Scientist: The target is prophage CP4-57 regulatory protein (AlpA) from Vibrionaceae: MFLSSPQSSLLRSAQAASVLGVSKATLYKHIQMGILPASIKMGPGSVAWLESELDAVISARIAGYSESDIKELVSQITAQRKLSFKEAK

The starting nanobody, numbered sequentially along the chain, is: EVQLVESGGGLVQAGGSLRLSCAASGSTSGFLQIGWYRQAPGKQRVVVASIFGFGYTLYSNSVKGRFTISRDNAKNTVYLQMNSLKPEDTAVYYCWLYLRGGTDYWGQGTQVTVSS

Predicted complex (target, then binder):
Amino acid sequence: MFLSSPQSSLLRSAQAASVLGVSKATLYKHIQMGILPASIKMGPGSVAWLESELDAVISARIAGYSESDIKELVSQITAQRKLSFKEAK
Amino acid sequence: EVQLVESGGGLVQAGGSLRLSCAASGSTSGFLQIGWYRQAPGKQRVVVASIFGFGYTLYSNSVKGRFTISRDNAKNTVYLQMNSLKPEDTAVYYCWLYLRGGTDYWGQGTQVTVSS
């Protein structure tokens, strides 16, 4: 059973970068570094970010977790997407 | 408003185990993070373990492999199972809840003392 989460918006790259206060280039760089979750494929040629996942990373920074801890959190987020995707009908 | 009430602290010998509980009441829907901090004598309060939205968990390096955080959603309660306790785990343990929008809440703290 998942904890009750706030409803989340699907964000395009400009919106995701804006929420994080960074440029699009920085957004993609941080994804490559593993400190931000990668986009979700929504269909052919279509990608988005979940606002709730970005909020989780921001809250981890506020909580005082190290960069290595944040990389671990991002890895968990990515792994959970694969499990949820497998259960789609 | 949210209230957090910790329990389960006490005195234990090194190598032993304790289970802390944090019962949450009030409006807890929409949380971003709930978890545990600790403050050792003369030190700053630091994060120990958290549960994030969608059930993700995260641990500080000092407790990985020894501590387990979990939640019982029906009871709105978060647990910290602490195994293989060491004297350096001696601290006041605080429950912490962080809501979307930046509001947070703290429990009163529960003392954990690990003797050698």
């Amino acid at each position: 059973m998942f904890l009750s989460s706030p409803q989340s918006s699907l964000l395009r790259s400009a919106q995701a970068a804006s929420v994080l206060g960074v440029s699009k280039a920085t957004l993609y760089k941080h994804i490559q570094m593993g400190i931000l979750p990668a986009s979700i494929k929504m269909g052919p040629g279509s990608v988005a970010w979940l606002e709730s996942e970005l909020d989780a990373v921001i809250s981890a920074r506020i909580a005082g977790y190290s960069e290595s801890d944040i990389k671990e959190l991002v890895s968990q987020i990515t792994a959970q997407r694969k499990l949820s995707f497998k259960e789609a009908k | 408003e949210v209230q957090l009430v910790e329990s389960g602290g006490g005195l234990v010998q090194a190598g032993g185990s304790l289970r802390l509980s944090c019962a949450a009441s009030g409006s807890t829907s929409g949380f971003l993070q709930i978890g545990w901090y600790r403050q050792a004598p003369g030190k700053q309060r630091v994060v120990v373990a958290s549960i994030f939205g969608f059930g993700y968990t995260l641990y500080s390096n000092s407790v990985k492999g020894r501590f387990t955080i979990s939640r019982d959603n029906a009871k709105n309660t978060v647990y910290l199972q602490m195994n293989s306790l060491k004297p350096e785990d001696t601290a006041v343990y605080y429950c912490w809840l962080y809501l979307r929008g930046g509001t947070d809440y703290w429990g009163q703290g529960t003392q954990v003392t690990v003797s050698s």

Colleague: All the structures here are predicted, and every verdict on binding is computed from them rather than measured.

Scientist: Binder Gly30, in CDR1, grazes target Ser4, Ser5 and Pro6. What does p.Gly30Asn do to predicted affinity?

Colleague: It leaves it about the same. Asparagine only brushes target Ser4 and Pro6, so its amide apparently finds little to do. The parent sequence keeps glycine.

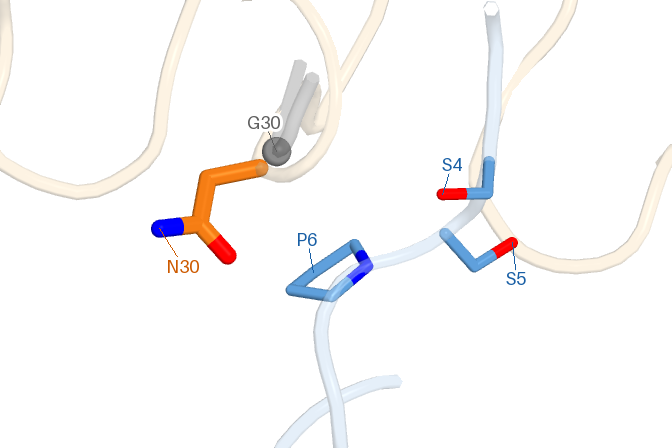
The p.Gly30Asn site near target Ser4, Ser5 and Pro6, with the old residue gray, the new one orange and the target blue. Dashes in these pictures mark polar contacts in a single prediction; only those that persist from model to model count as bonds in the text.

Scientist: Next door, binder Phe31 rests against target Leu3. Does p.Phe31Tyr give better predicted affinity than the parent sequence has?

Colleague: Yes, better, and this mutant becomes the parent sequence. Tyrosine only skims target Phe2, and binder Phe52 loses contact with target Tyr65, so the contacts don't explain the gain.

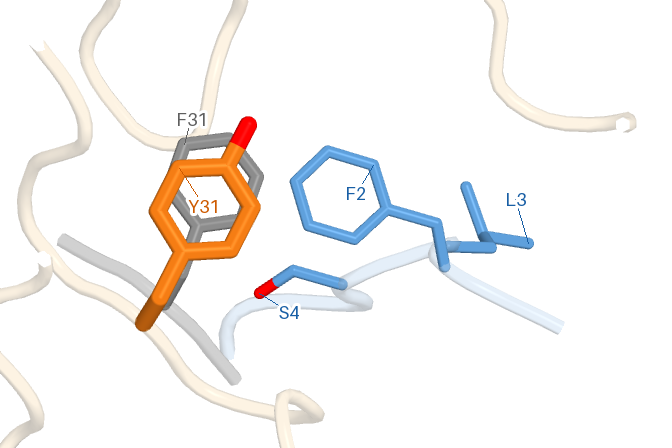
The p.Phe31Tyr substitution beside target Phe2, Leu3 and Ser4.

Scientist: With that tyrosine skimming target Phe2, is p.Tyr31Asn a predicted improvement?

Colleague: No, it's a large step backward. Asparagine makes no lasting contact with the target. A small polar group probably suits this greasy end of the target chain poorly.

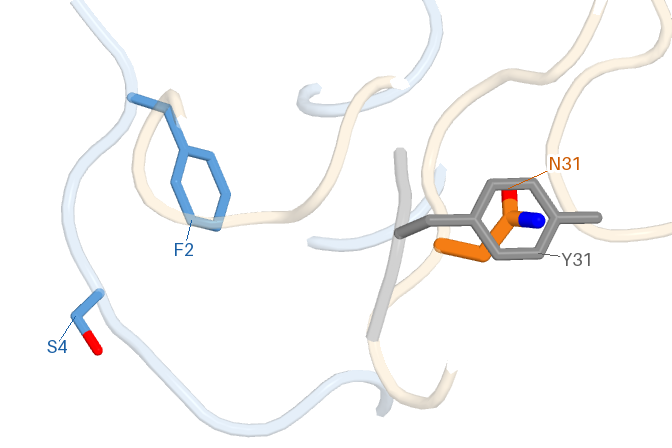
The p.Tyr31Asn substitution with target Phe2 and Ser4.

Scientist: In CDR2, binder Leu58 lies against target Tyr65, Asp69, Glu72 and Leu73, and its backbone hydrogen-bonds to Tyr65. How does p.Leu58Phe affect modelled affinity?

Colleague: It reduces it sharply. The ring touches the same residues plus target Gln76, but the backbone bonds from binder positions 58 and 50 to target Tyr65 disappear. The extra bulk likely disturbs a close fit.

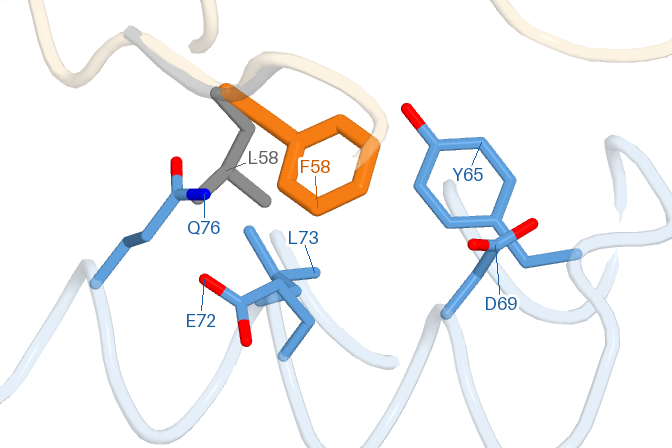
The p.Leu58Phe substitution among target Tyr65, Asp69, Glu72, Leu73 and Gln76, with the old binder laid onto the new pose.

Scientist: Back at binder Tyr31, lightly touching target Phe2, does p.Tyr31Leu bring better predicted affinity?

Colleague: No, about equal, so tyrosine stays. Leucine settles against target Leu3. A sizeable, largely nonpolar side chain seems to suffice, though that doesn't explain tyrosine's advantage over phenylalanine.

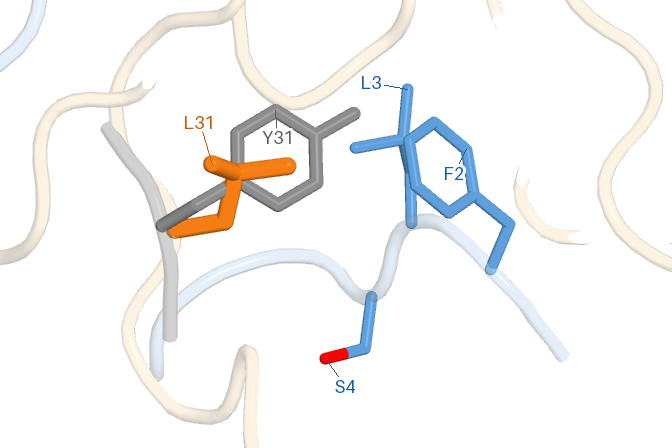
The p.Tyr31Leu substitution near target Phe2, Leu3 and Ser4.

Scientist: Binder Phe52, in CDR2, covers target Ala56, Ala60 and Leu73. Is p.Phe52Gly expected to improve on the parent sequence?

Colleague: No, it's a step backward. Glycine has no stable target contact, and binder Leu58 loses its backbone bond to target Tyr65. Removing the ring presumably leaves a hydrophobic patch uncovered and loosens its surroundings.

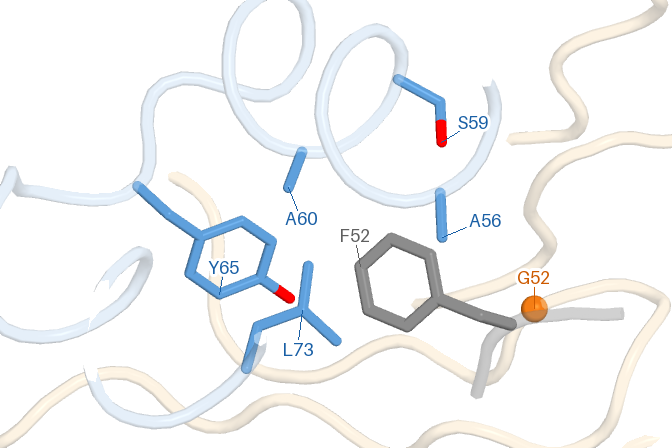
The p.Phe52Gly substitution facing target Ala56, Ala60 and Leu73.

Scientist: Binder Gln33, in CDR1, hydrogen-bonds to both the backbone and the side chain of target Ser59. What does p.Gln33Val do to computed affinity?

Colleague: It lowers it greatly. Valine makes no consistent contact, the binder shifts, and its Lys64 loses a salt bridge to target Asp69. Valine's short side chain cannot hydrogen-bond, which suggests the glutamine amide helps hold the binder in register.

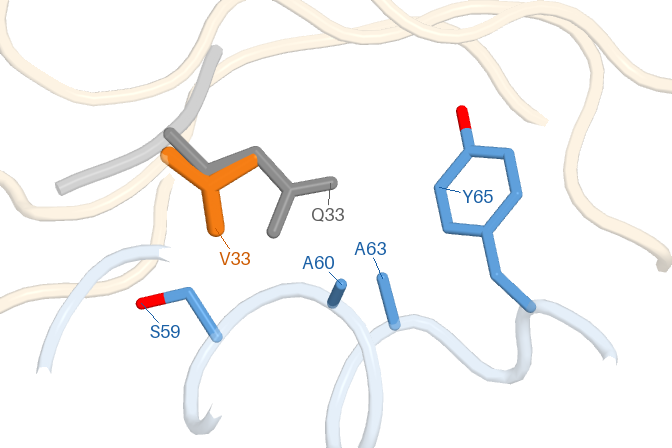
The p.Gln33Val substitution near target Ser59, Ala60 and Ala63.

Scientist: Binder Leu58 sits among target Tyr65, Asp69, Glu72 and Leu73. Does p.Leu58Ser give better predicted affinity?

Colleague: No, far poorer. The prediction finds no reliable placement for this mutant, so its contacts can't be read. Given the phenylalanine result, the site seems to need both leucine's greasiness and its size.

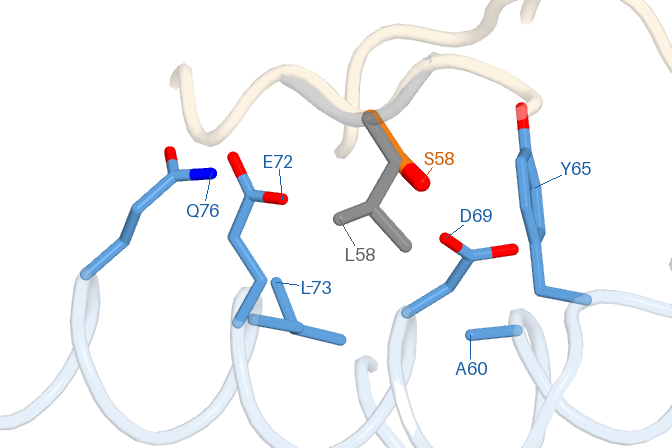
The p.Leu58Ser mutant laid onto the earlier pose, with target Tyr65, Asp69, Glu72 and Leu73.

Scientist: Binder Tyr56, in CDR2, spreads across target Ala56, Leu73, Gln76, Ile77 and Gln80. Is p.Tyr56Lys a predicted improvement?

Colleague: No, it's a setback. Lysine packs only against target Gln76. A flexible, charged chain is probably a poor cover for the alanine, leucine and isoleucine that the ring shields.

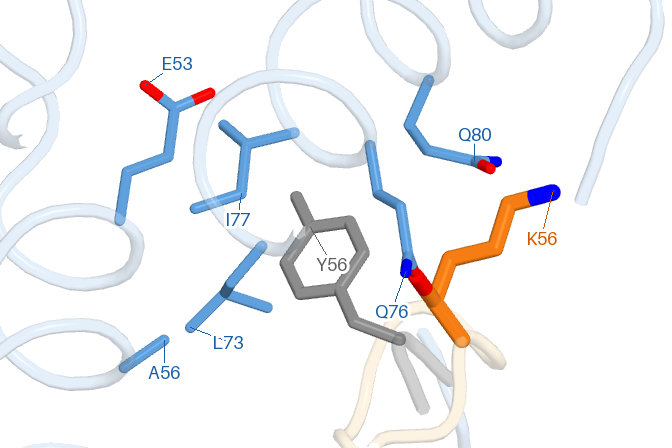
The p.Tyr56Lys substitution with target Ala56, Leu73, Gln76, Ile77 and Gln80.

Scientist: In CDR1, binder Leu32 leans on target Asp55 and Ser59. What happens to predicted affinity with p.Leu32Phe?

Colleague: It falls steeply. The binder adopts a different pose, with the phenylalanine over at target Tyr65, Asp69, Glu72 and Leu73. The original arrangement may have no room for the ring.

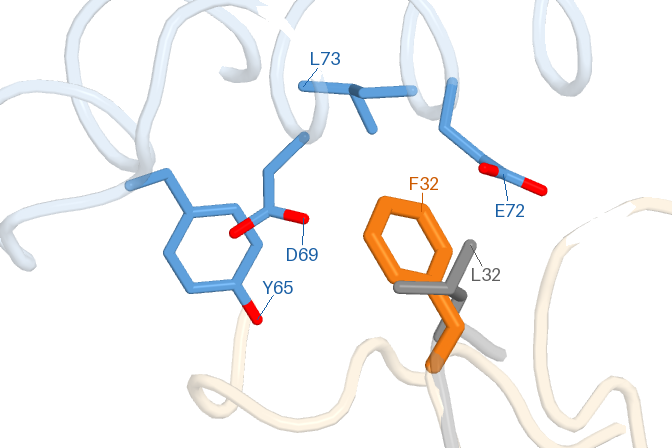
The p.Leu32Phe substitution by target Tyr65, Asp69, Glu72 and Leu73, with the old binder laid onto the new pose.

Scientist: Binder Tyr56 spans the target from Ala56 to the helix bearing Leu73 and Gln80. Does p.Tyr56His give better modelled affinity?

Colleague: No, about equal, and tyrosine is retained. Histidine still lies against target Leu73, Gln76 and Ile77, while binder Asn76 gains a hydrogen bond to the backbone of target Met1. A smaller flat ring appears to preserve the essential packing.

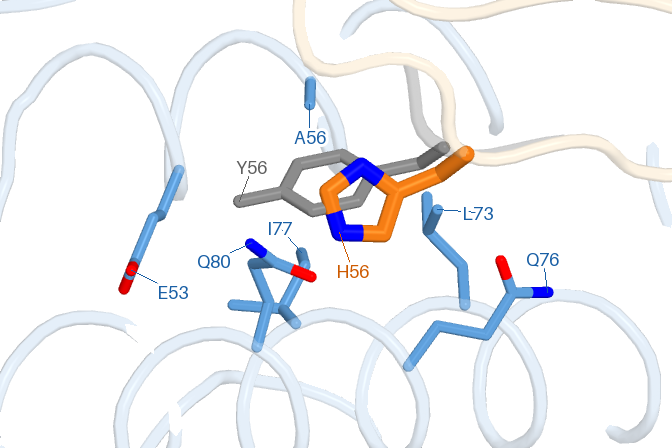
The p.Tyr56His substitution against target Leu73, Gln76 and Ile77.

Scientist: The backbone of binder Thr57, also in CDR2, hydrogen-bonds to target Gln76. Is p.Thr57Asn a predicted improvement on the parent sequence?

Colleague: No, it's on par, so threonine remains. Asparagine merely grazes target Gln76, but binder Thr28 and Asn76 gain hydrogen bonds to the backbone of target Met1, perhaps offsetting the loss.

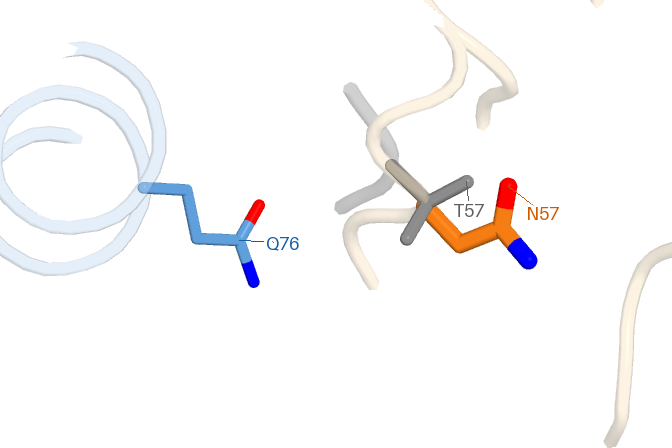
The p.Thr57Asn substitution beside target Gln76.

Scientist: With binder Phe52 resting on target Ala56, Ala60 and Leu73, what does p.Phe52Gln do to expected affinity?

Colleague: It reduces it. Glutamine still touches target Ala56 and hydrogen-bonds to target Ser59, but binder Gln33 loses its own bond to that serine's side chain. As with glycine, target Ala60 and Leu73 lose the ring's cover, and a polar contact apparently cannot compensate.

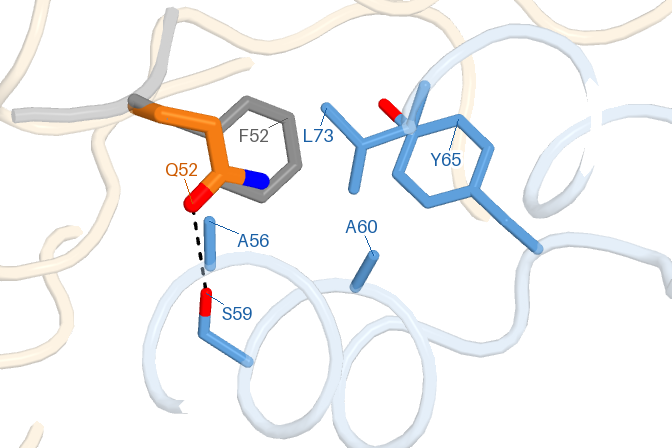
The p.Phe52Gln substitution near target Ala56, Ser59, Ala60 and Leu73.

Scientist: Binder Tyr56 has its ring against target Ala56, Leu73, Gln76, Ile77 and Gln80. Does p.Tyr56Ser yield better predicted affinity?

Colleague: No, much poorer. The pose moves, leaving serine touching target Ala56 and hydrogen-bonded to target Ser59. It is likely too small to cover the patch around target Leu73 and Ile77.

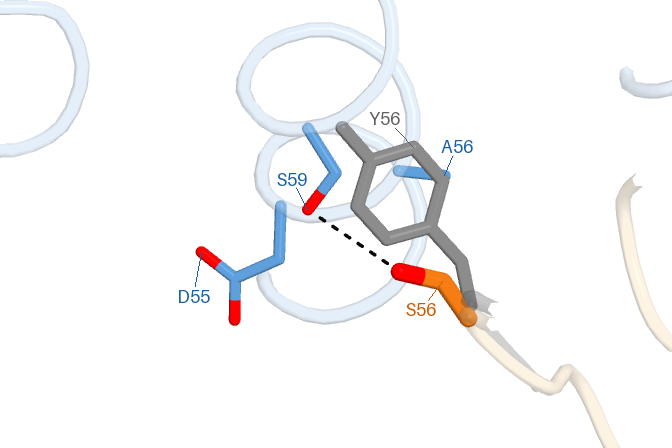
The p.Tyr56Ser substitution near target Asp55, Ala56 and Ser59, with the old binder laid onto the new pose.

Scientist: Binder Phe54, in CDR2, presses on target Ser52. Is p.Phe54Gln a predicted improvement?

Colleague: Yes, an improvement, and it joins the parent sequence. Glutamine hydrogen-bonds to the backbone of target Ser52, and its own backbone bonds to target Gln80. Binder Asn73 and Asn76 also gain bonds to the backbone of target Phe2 and Met1, respectively. This polar spot probably favors an amide over a greasy ring.

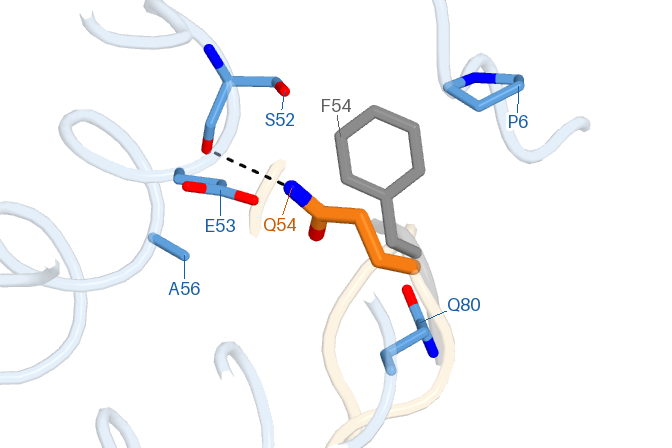
The p.Phe54Gln substitution with target Ser52, Glu53 and Gln80.

Scientist: Its neighbor, binder Gly53, just brushes target Ser4. What does p.Gly53Val do to predicted affinity?

Colleague: It raises it, so valine is carried forward too. It nestles against target Pro6, although binder Ser29 loses contact with target Leu3. The branched side chain plausibly fills a gap beside the proline's nonpolar ring.

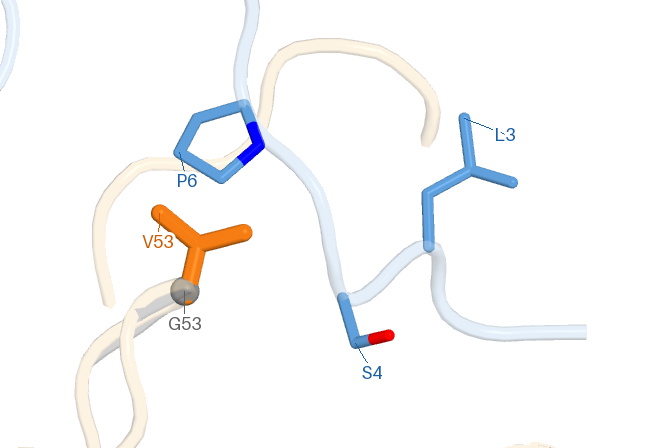
The p.Gly53Val substitution beside target Leu3, Ser4 and Pro6.

Scientist: Binder Tyr59, in CDR2, makes only glancing contact with target Tyr65 and Asp69. Does p.Tyr59Gln give better computed affinity?

Colleague: No, about equal, and the parent sequence stands. Glutamine is similarly peripheral, which may be why the swap matters little. Binder Leu58 loses its backbone bond to target Tyr65, so that bond alone seems dispensable.

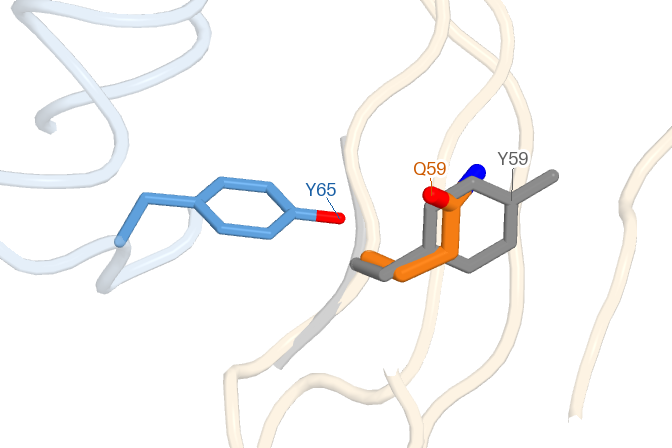
The p.Tyr59Gln substitution near target Tyr65.

Scientist: Binder Tyr56 still covers target Ala56, Leu73, Gln76, Ile77 and Gln80. Is p.Tyr56Asp expected to improve binding?

Colleague: No, it's a big step backward. Aspartate reaches only target Leu73 and Gln76, and a new salt bridge from binder Lys64 to target Glu72 doesn't rescue it. Like lysine and serine, it lacks the flat ring this patch seems to prefer, and burying its charge would be costly.

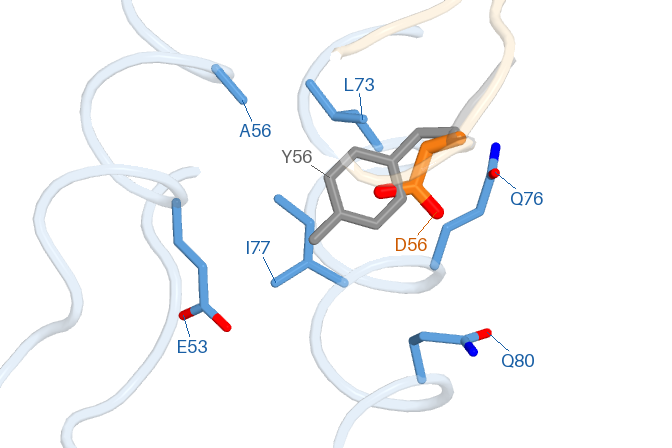
The p.Tyr56Asp substitution with target Ala56, Leu73, Gln76, Ile77 and Gln80.

Scientist: Which design comes out best overall?

Colleague: The one combining p.Phe31Tyr, p.Phe54Gln and p.Gly53Val. It is predicted to bind far better than the starting nanobody, with a confidently modelled interface.

Its sequence is: EVQLVESGGGLVQAGGSLRLSCAASGSTSGYLQIGWYRQAPGKQRVVVASIFVQGYTLYSNSVKGRFTISRDNAKNTVYLQMNSLKPEDTAVYYCWLYLRGGTDYWGQGTQVTVSS

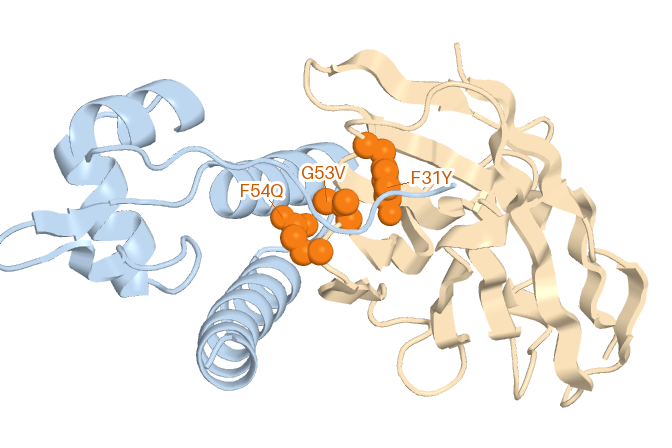
The whole final complex, with the target pale blue, the binder pale orange and the side chains that differ from the start as orange spheres.

Scientist: What does this target want from a binder?

Colleague: The predictions favor well-fitted hydrophobic cover over its helices, mostly from CDR2. That means phenylalanine at binder position 52 over target Ala56, Ala60 and Leu73, a flat ring such as tyrosine or histidine at 56 against target Leu73 and Ile77, and leucine at 58 beside target Tyr65. In CDR1, they favor Leu32 and the hydrogen-bonding Gln33, both meeting target Ser59.

Toward the edge, they favor glutamine at binder position 54 for target Ser52, valine at 53 for target Pro6, and tyrosine or leucine at 31 near target Phe2 and Leu3. Binder positions 30, 57 and 59 tolerate the substitutions tried. The predictions argue against swapping the binder's leucines at 32 and 58 for bulkier rings, removing the amide at 33, shrinking 31, 52, 56 or 58 to small side chains, or putting a charge at 56.